Designing a small helical binder for NirD

The target is NirD from Actinomycetes, the small subunit of a nitrite reductase. The sequence used here, which may cover just one domain, is: MTVELQVAEGWLTVCELSALVPGRGVAALLPDGSQAAVFVDRKGRAYAIGNQDPFTGAHVLSRGLVGSAAGRAFVASPLLKQRFDLESGRCLDDDEVAVRTFPVRTAATSA

Its binding site spans strands and loops, where hydrophobic Leu65, Phe74, Pro78, Leu79 and Leu80 lie among positively charged Arg24, Arg63, Lys81 and Arg83.

The starting binder is an 83-residue helical miniprotein: MSKEKLIKLVALLNKKLAKEIFGVDTDDPELLKWMAEAAVDYKLEQGKFNSEKSVIDFFIEESGGDKEKGKENYKELLEIVNQ

Predicted structure:
């Protein structure tokens, strides 16, 4: 099983699903030069958001602390600990801030 | 202060803040270290963490600008790292 995220060019293969550890993000370099942060929950659901922390500009969200609030998964940035909802990309600590989200799917490994 | 000590110090801050803010008492020290490395690497690249004042400023910032709380956390956690 592979994890894919949707970009303008179509579906981009990021990694094997088995390479994702719940609570540990993976950074993926996109064709446009930006980065995505990819996470999996304990139920095997994958999420993808932009890797850039909008408060600092640092590409660090994949290295953040994953938690949940009111049943919603989030990642807290390593810098300033702002929390970003993994489904919506919205900052839980500042409702005027959000990060990009990407549609994510799992696919059978070809060949 | 060495990069290794900075990472230990920031990892302890991350654990404390996770418990205080989110009510999460994480016991995964490698994840906390990995998270701390990201912050330390970023700050060093920005020319920060070149003085004790710069590290204290980070602790204040992480405490929402609360100078007294940031300084208390710095002192407390530095003592743990120096043990």
């Amino acid at each position: 099983m592979t994890v894919e995220l949707q970009v303008a060019e179509g579906w981009l293969t990021v990694c094997e699903l088995s390479a994702l550890v719940p609570g540990r993000g993976v950074a993926a370099l996109l064709p446009d030069g930006s980065q995505a942060a990819v996470f999996v929950d304990r139920k095997g659901r994958a999420y993808a958001i932009g890797n850039q922390d909008p408060f600092t500009g640092a590409h660090v969200l994949s290295r953040g602390l994953v938690g949940s609030a009111a049943g919603r998964a989030f990642v807290a940035s390593p810098l300033l600990k702002q929390r970003f909802d993994l489904e919506s990309g919205r900052c839980l600590d500042d409702d005027e801030v959000a990060v990009r989200t990407f549609p994510v799917r799992t696919a059978a490994t070809s060949a | 202060m060495s990069k290794e000590k900075l990472i230990k110090l920031v990892a302890l801050l991350n654990k404390k803040l996770a418990k205080e803010i989110f009510g999460v008492d994480t016991d995964d020290p490698e994840l906390l270290k990995w998270m701390a490395e990201a912050a330390v690497d970023y700050k060093l690249e920005q020319g920060k963490f070149n003085s004790e004042k710069s590290v204290i400023d980070f602790f204040i910032e992480e405490s929402g600008g609360d100078k007294e709380k940031g300084k208390e956390n710095y002192k407390e956690l530095l003592e743990i790292v120096n043990q």

Each round mutates the reference, meaning the best binder so far, and only a variant that ranks higher replaces it. All structures and binding outcomes here are computed predictions, untested by experiment.

Round 1 makes Phe22Glu in the binder's first helix, where the ring rests against target Leu65, Phe74, Ala76 and Arg83. Predicted binding is greatly reduced, and no reliable bound structure emerges. Despite the nearby arginine, this largely hydrophobic patch probably cannot compensate a carboxylate for the water it loses.

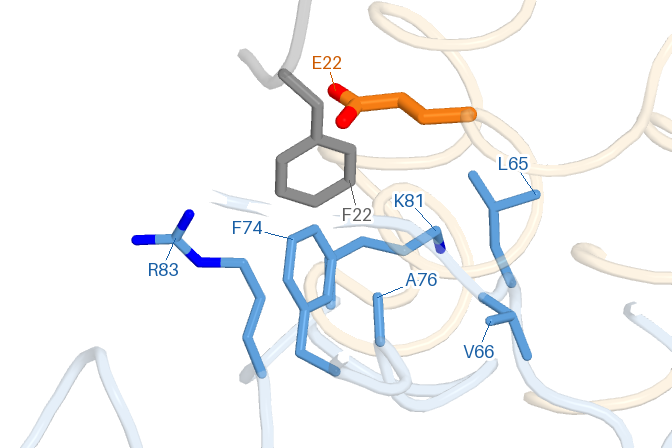
Phe22Glu overlaid on the earlier design's pose, with the old side chain gray, the new one orange and target residues, including Leu65, Phe74 and Arg83, blue. Each close-up shows one of several predicted models, with close polar atoms joined by dashes; the discussion ignores those that don't recur across predictions.

Round 2 combines Asn14Val, Glu30Ala, Trp34Ala and Glu61Asp. Trp34, in the second helix, lies against target Ser62 and Arg63, with a backbone hydrogen bond to the latter; the others make little or no contact. The variant ranks lower and cannot be placed with confidence. Losing the broad indole surface is a plausible cause, though it is not tested alone.

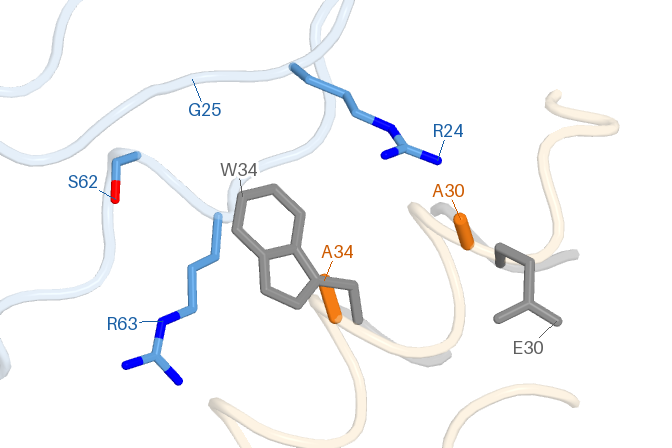
Trp34Ala and Glu30Ala beside target Arg24, Ser62 and Arg63.

Round 3 tries Asn14Thr, Phe22Leu, Ala39Lys and Glu62His. Asn14 and Ala39 only graze the target, while Phe22 covers the hydrophobic patch and Glu62 forms a salt bridge with target Lys81. Predicted binding is weaker, and the pose is uncertain. Removing an acid and adding a lysine may suit this positive surface poorly, and leucine offers less cover than phenylalanine.

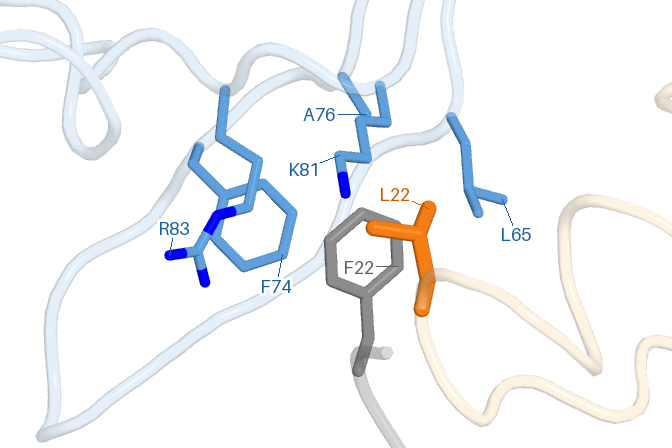
Phe22Leu with target Leu65, Phe74, Ala76 and Arg83.

Round 4 makes Glu62Leu alone, replacing the third helix's salt bridge partner for target Lys81. Predicted binding is essentially unchanged, so the reference stays. The leucine settles against target Leu80 and Lys81, suggesting that nonpolar contact roughly repays the lost charge pair.

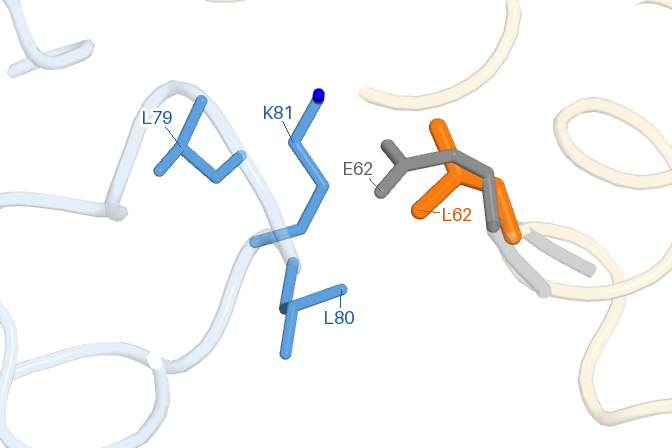
Glu62Leu near target Leu79, Leu80 and Lys81.

Round 5 brings Ala18Leu, Asp28His, Trp34Tyr and Glu62Lys. The first two positions brush target Leu65 and Arg24, while Trp34 meets target Arg63 and Glu62 pairs with target Lys81. Computed binding goes down, leaving no dependable pose. Repulsion between lysines could contribute, as could the smaller ring at binder position 34.

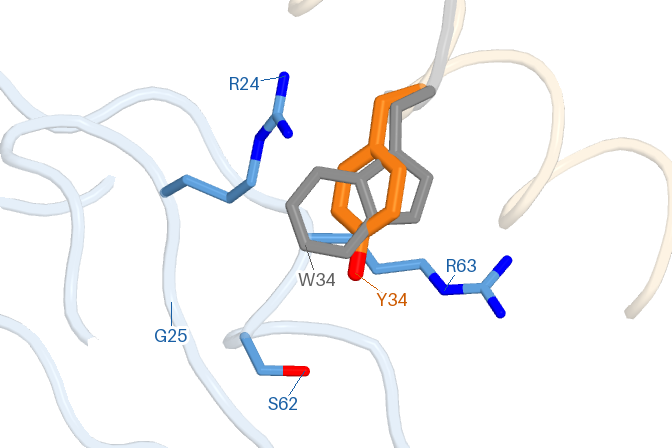
Trp34Tyr alongside target Arg24, Ser62 and Arg63.

Round 6 introduces Asp28Leu, Leu31Gln, Met35Trp and Ala38Tyr. Asp28 and Leu31 skim target Arg24; Met35 contacts target Leu65, Pro78 and Lys81, and Ala38 meets target Arg63 and Pro78. The set is predicted to be severely damaging, with no convincing placement. Large rings at closely fitted positions may hold the second helix off the surface.

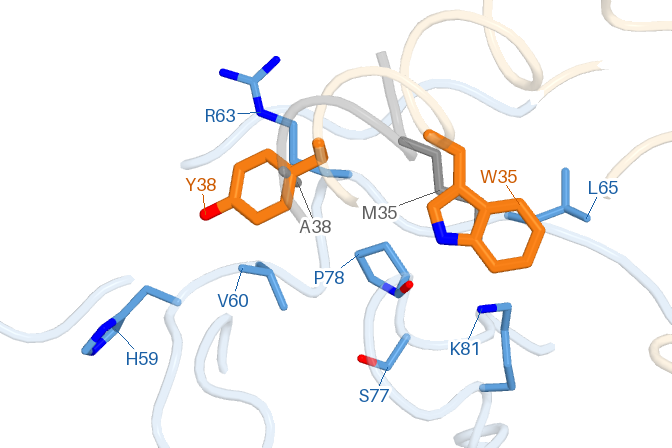
Met35Trp and Ala38Tyr among target Arg63, Leu65, Pro78 and Lys81.

Round 7 tests Glu62Asn, again replacing the acid that pairs with target Lys81. Predicted binding is greatly improved, and this becomes the reference. Asn62 hydrogen bonds to target Lys81 and the backbone of target Leu79. Binder Leu31, Ala39 and Phe58 gain contact with target Arg24, Pro78 and Leu79 respectively, while binder Phe22 and Tyr42 lose some packing. A short amide can both donate and accept hydrogen bonds, which probably helps seat the binder against this loop.

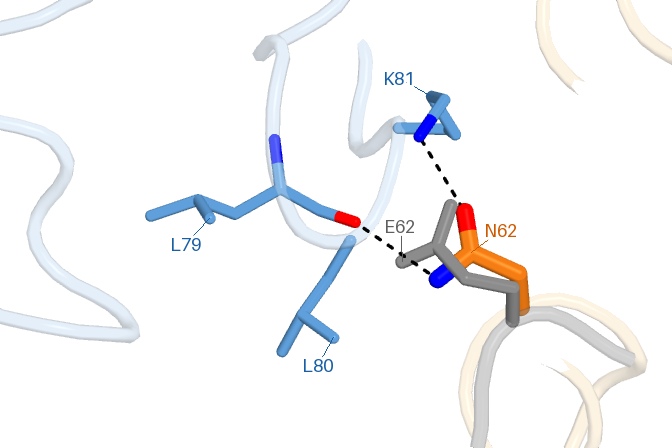
Glu62Asn near target Leu79, Leu80 and Lys81.

Round 8 makes Met35Phe, where methionine nestles among target Gly64, Leu65, Pro78 and Lys81. The design ranks far lower. The ring additionally reaches target Ala76 and Ser77, but binder Glu37 loses its salt bridge to target Arg63, and binder Tyr42 its hydrogen bond to the backbone of target Thr56. A rigid ring apparently shifts the helix where flexible methionine fits, so extra local contact comes at a cost elsewhere.

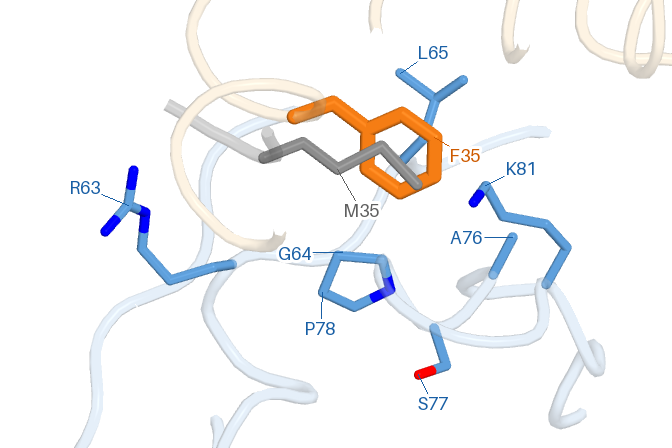
Met35Phe with target Leu65, Ala76, Ser77 and Pro78.

Round 9 combines Ile21Trp, Ala39Ser, Lys43Leu and Glu61Gln, at positions touching target Arg83, Pro78, Leu79 and Leu80 respectively. Predicted binding is reduced. Trp21 now leans on target Lys81, Ser39 adds contact with target Leu79, and the others keep their partners. These modest differences do not explain the decline.

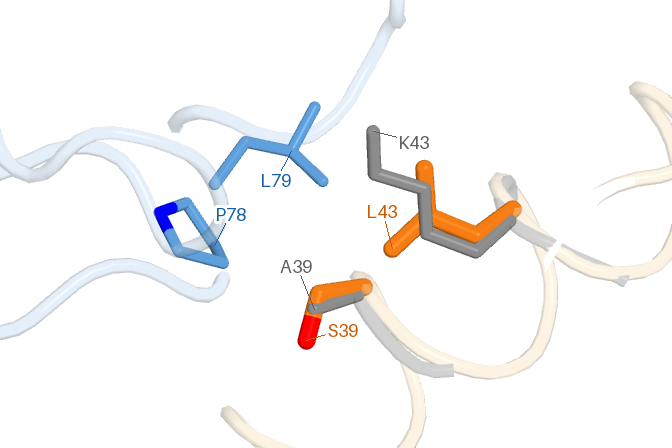
Ala39Ser and Lys43Leu beside target Pro78 and Leu79.

Round 10 places Gly64Asn in a binder loop that has no lasting contact with the target. The mutation is predicted to be tolerated, ranking about level, and is not kept. Asparagine also stays clear of the interface, which likely explains the indifference.

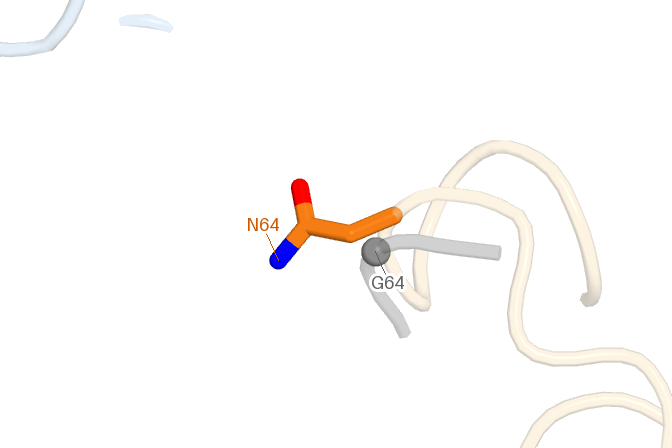
Gly64Asn, with no target residue near enough to draw.

Round 11 tries Ala39Phe, enlarging a second-helix methyl group that sits against target Pro78. Computed binding goes down sharply. The ring contacts target Leu79 instead. Binder Phe22 and Tyr42 regain some packing, but binder Asn14 loses a hydrogen bond to target Lys81, and binder Leu17 and Leu31 lose their packing on target Lys81 and Arg24. The added bulk seems to tilt the binder.

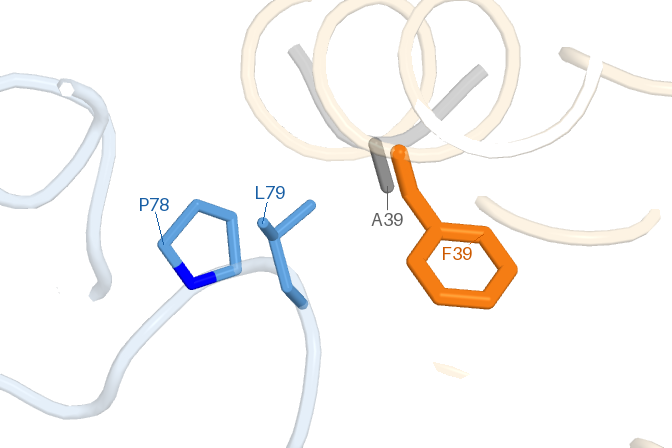
Ala39Phe next to target Pro78 and Leu79.

Round 12 makes Asn14Gln, lengthening the first-helix amide that hydrogen bonds to target Lys81. Predicted binding is much weaker. Gln14 bonds to the backbone of target Pro78 instead, while binder Met35, Ala39 and Phe58 lose contact with target Lys81, Pro78 and Leu79 respectively. One extra methylene appears enough to redirect the bond and disturb the surrounding fit.

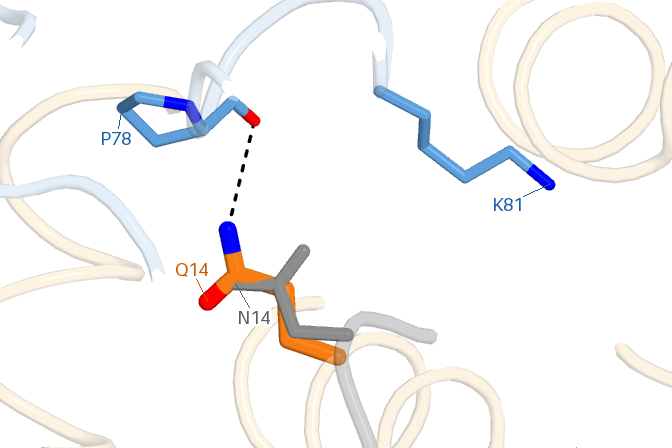
Asn14Gln with target Pro78 and Lys81.

Round 13 brings Ala18Val, Thr26Glu, Glu37Asp and Ala38Ile. The first two positions have little or no contact, whereas Glu37 pairs with target Arg63 and Ala38 fits against target Val60, Arg63 and Pro78. This variant ranks far lower and has no trustworthy pose. Aspartate may be too short for the salt bridge, or branched isoleucine too bulky for alanine's space.

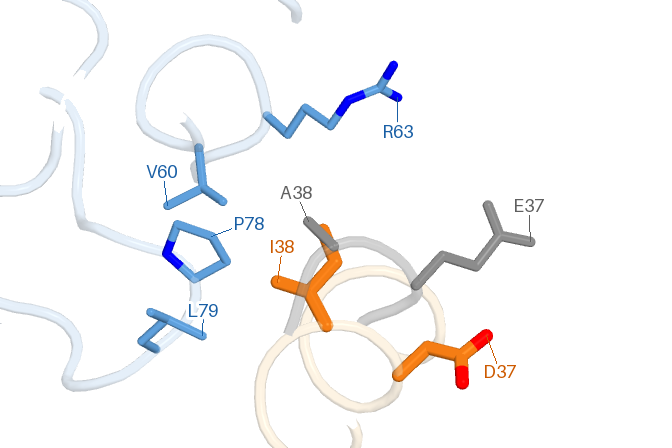
Ala38Ile and Glu37Asp near target Val60, Arg63 and Pro78.

Round 14 tests Asn14Glu, Glu37His, Tyr42Ile and Asn62Tyr. All four original residues make polar links: Asn14 to target Lys81, Glu37 to target Arg63, Tyr42 to target Thr56, and Asn62 to target Leu79 and Lys81. Predicted binding is heavily reduced, and the complex cannot be modelled confidently. Disturbing so many links together is the likely cause, though no single mutation can be blamed.

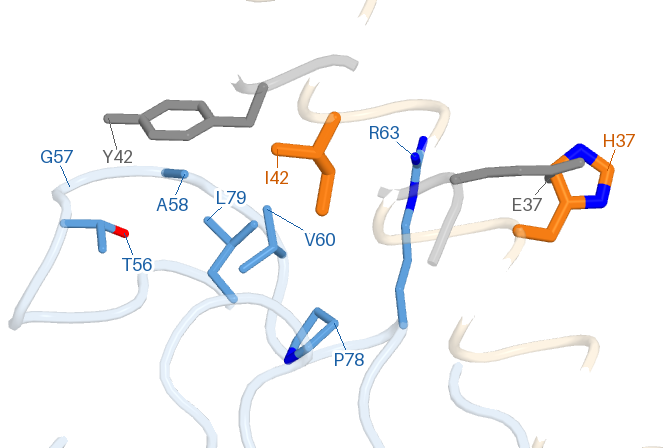
Tyr42Ile and Glu37His with target Thr56, Ala58, Arg63 and Leu79.

Round 15 combines Asn14Asp, Ile21Lys, Val24Ile and Glu61Met. Asn14 bonds to target Lys81, Ile21 and Glu61 touch target Arg83 and Leu80, and the loop residue Val24 has no regular partner. Predicted binding is stronger, and all four mutations enter the reference. Asp14 forms a salt bridge with target Lys81, Ile24 reaches target Leu65, Met61 lies against target Leu80, and Lys21 has no stable contact. Binder Phe22 gains packing, while binder Leu31 releases target Arg24. Adding a negative charge without lengthening residue 14 plausibly helps, as may the extra nonpolar surface, but their contributions cannot be separated.

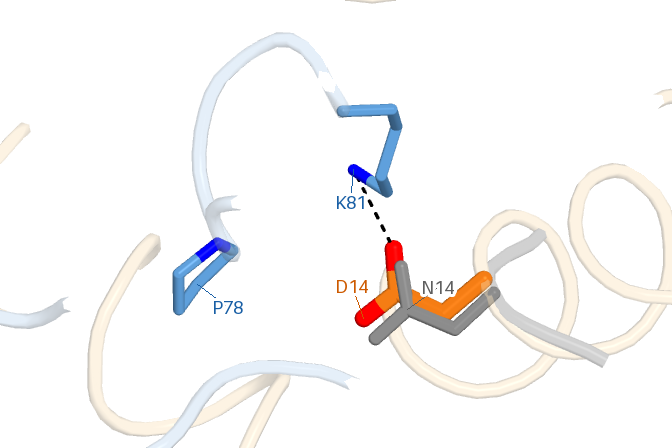
Asn14Asp beside target Pro78 and Lys81.

Round 16 introduces Leu17Lys, Ala39Ser, Phe58Asp and Asn62His, all at positions contacting the target stretch from Pro78 to Lys81. The combination is predicted to be highly damaging. Lys17 and Asp58 disengage, Ser39 and His62 make only glancing contact, and binder Phe22 leaves target Leu65. Charged groups are probably poor substitutes for hydrophobic ones here, and histidine does not reproduce the asparagine's hydrogen bonds.

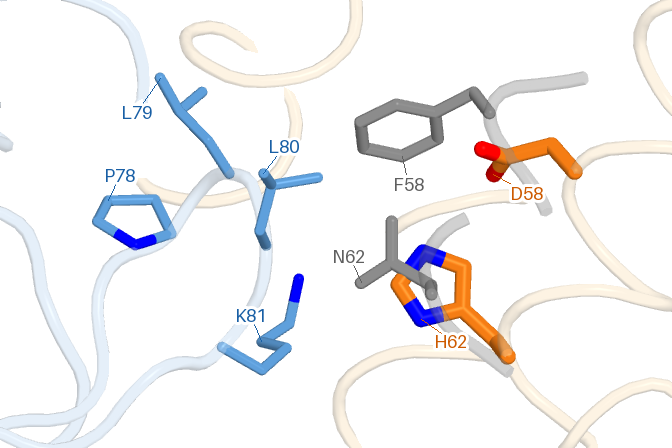
Asn62His and Phe58Asp with target Pro78, Leu79, Leu80 and Lys81.

Round 17 makes Asp14Tyr, Lys21Ile, Trp34Arg and Met35Trp. Asp14 pairs with target Lys81, Lys21 is unengaged, Trp34 rests on target Arg24 and Arg63, and Met35 touches target Leu65, Pro78 and Lys81. Computed binding goes down steeply. Tyr14, Arg34 and Trp35 all find hydrogen bonds to the target backbone, but Arg34 puts positive charge near target Arg24, and the salt bridges to target Lys81 and Arg63 disappear. Poorer charge pairing and crowding probably outweigh the new bonds.

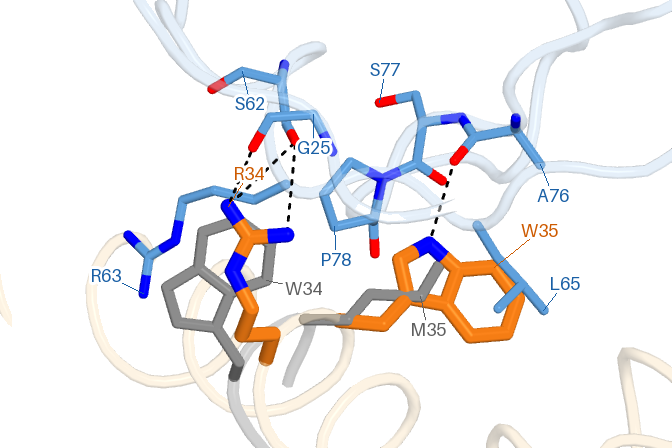
Met35Trp and Trp34Arg among target Gly25, Ser62, Arg63 and Ala76.

The best design is therefore that of round 15, carrying Asn14Asp, Ile21Lys, Val24Ile, Glu61Met and Glu62Asn. It ranks far higher than the start and has a confidently predicted interface. Its sequence is: MSKEKLIKLVALLDKKLAKEKFGIDTDDPELLKWMAEAAVDYKLEQGKFNSEKSVIDFFIMNSGGDKEKGKENYKELLEIVNQ

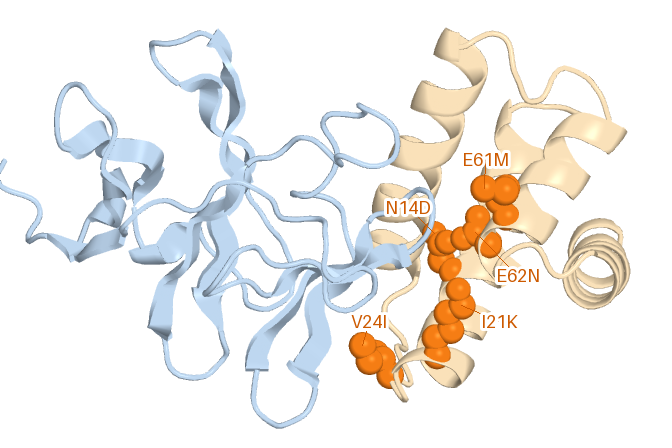
The final complex, with the target pale blue, the binder pale orange and side chains that differ from the start as orange spheres.

The predictions favor short polar side chains around target Lys81. Asparagine at binder position 62, which also bonds to the target backbone, is the only improvement shown in isolation; aspartate at 14 has support only as part of a group. Binder Glu37 supplies an acid for target Arg63, and binder Tyr42 a hydrogen bond to target Thr56.

For packing, the favored binder keeps aromatic Phe22 on the target's Leu65 and Phe74 patch, with its own Ile24 alongside, and lays its Trp34 against the target's arginines. It has flexible methionine at 35, small alanines at 38 and 39 facing target Pro78, and hydrophobic residues at 17, 58 and 61 against target Lys81, Leu79 and Leu80.

Single mutations argue against glutamate at binder position 22, glutamine at 14 and phenylalanine at 35 or 39. Combined mutations suggest, less firmly, avoiding bulk at 38, an acid at 58 and positive charge at 34 or 62. On this surface, predicted binding depends more on side chains of fitting length and charge than on adding contact.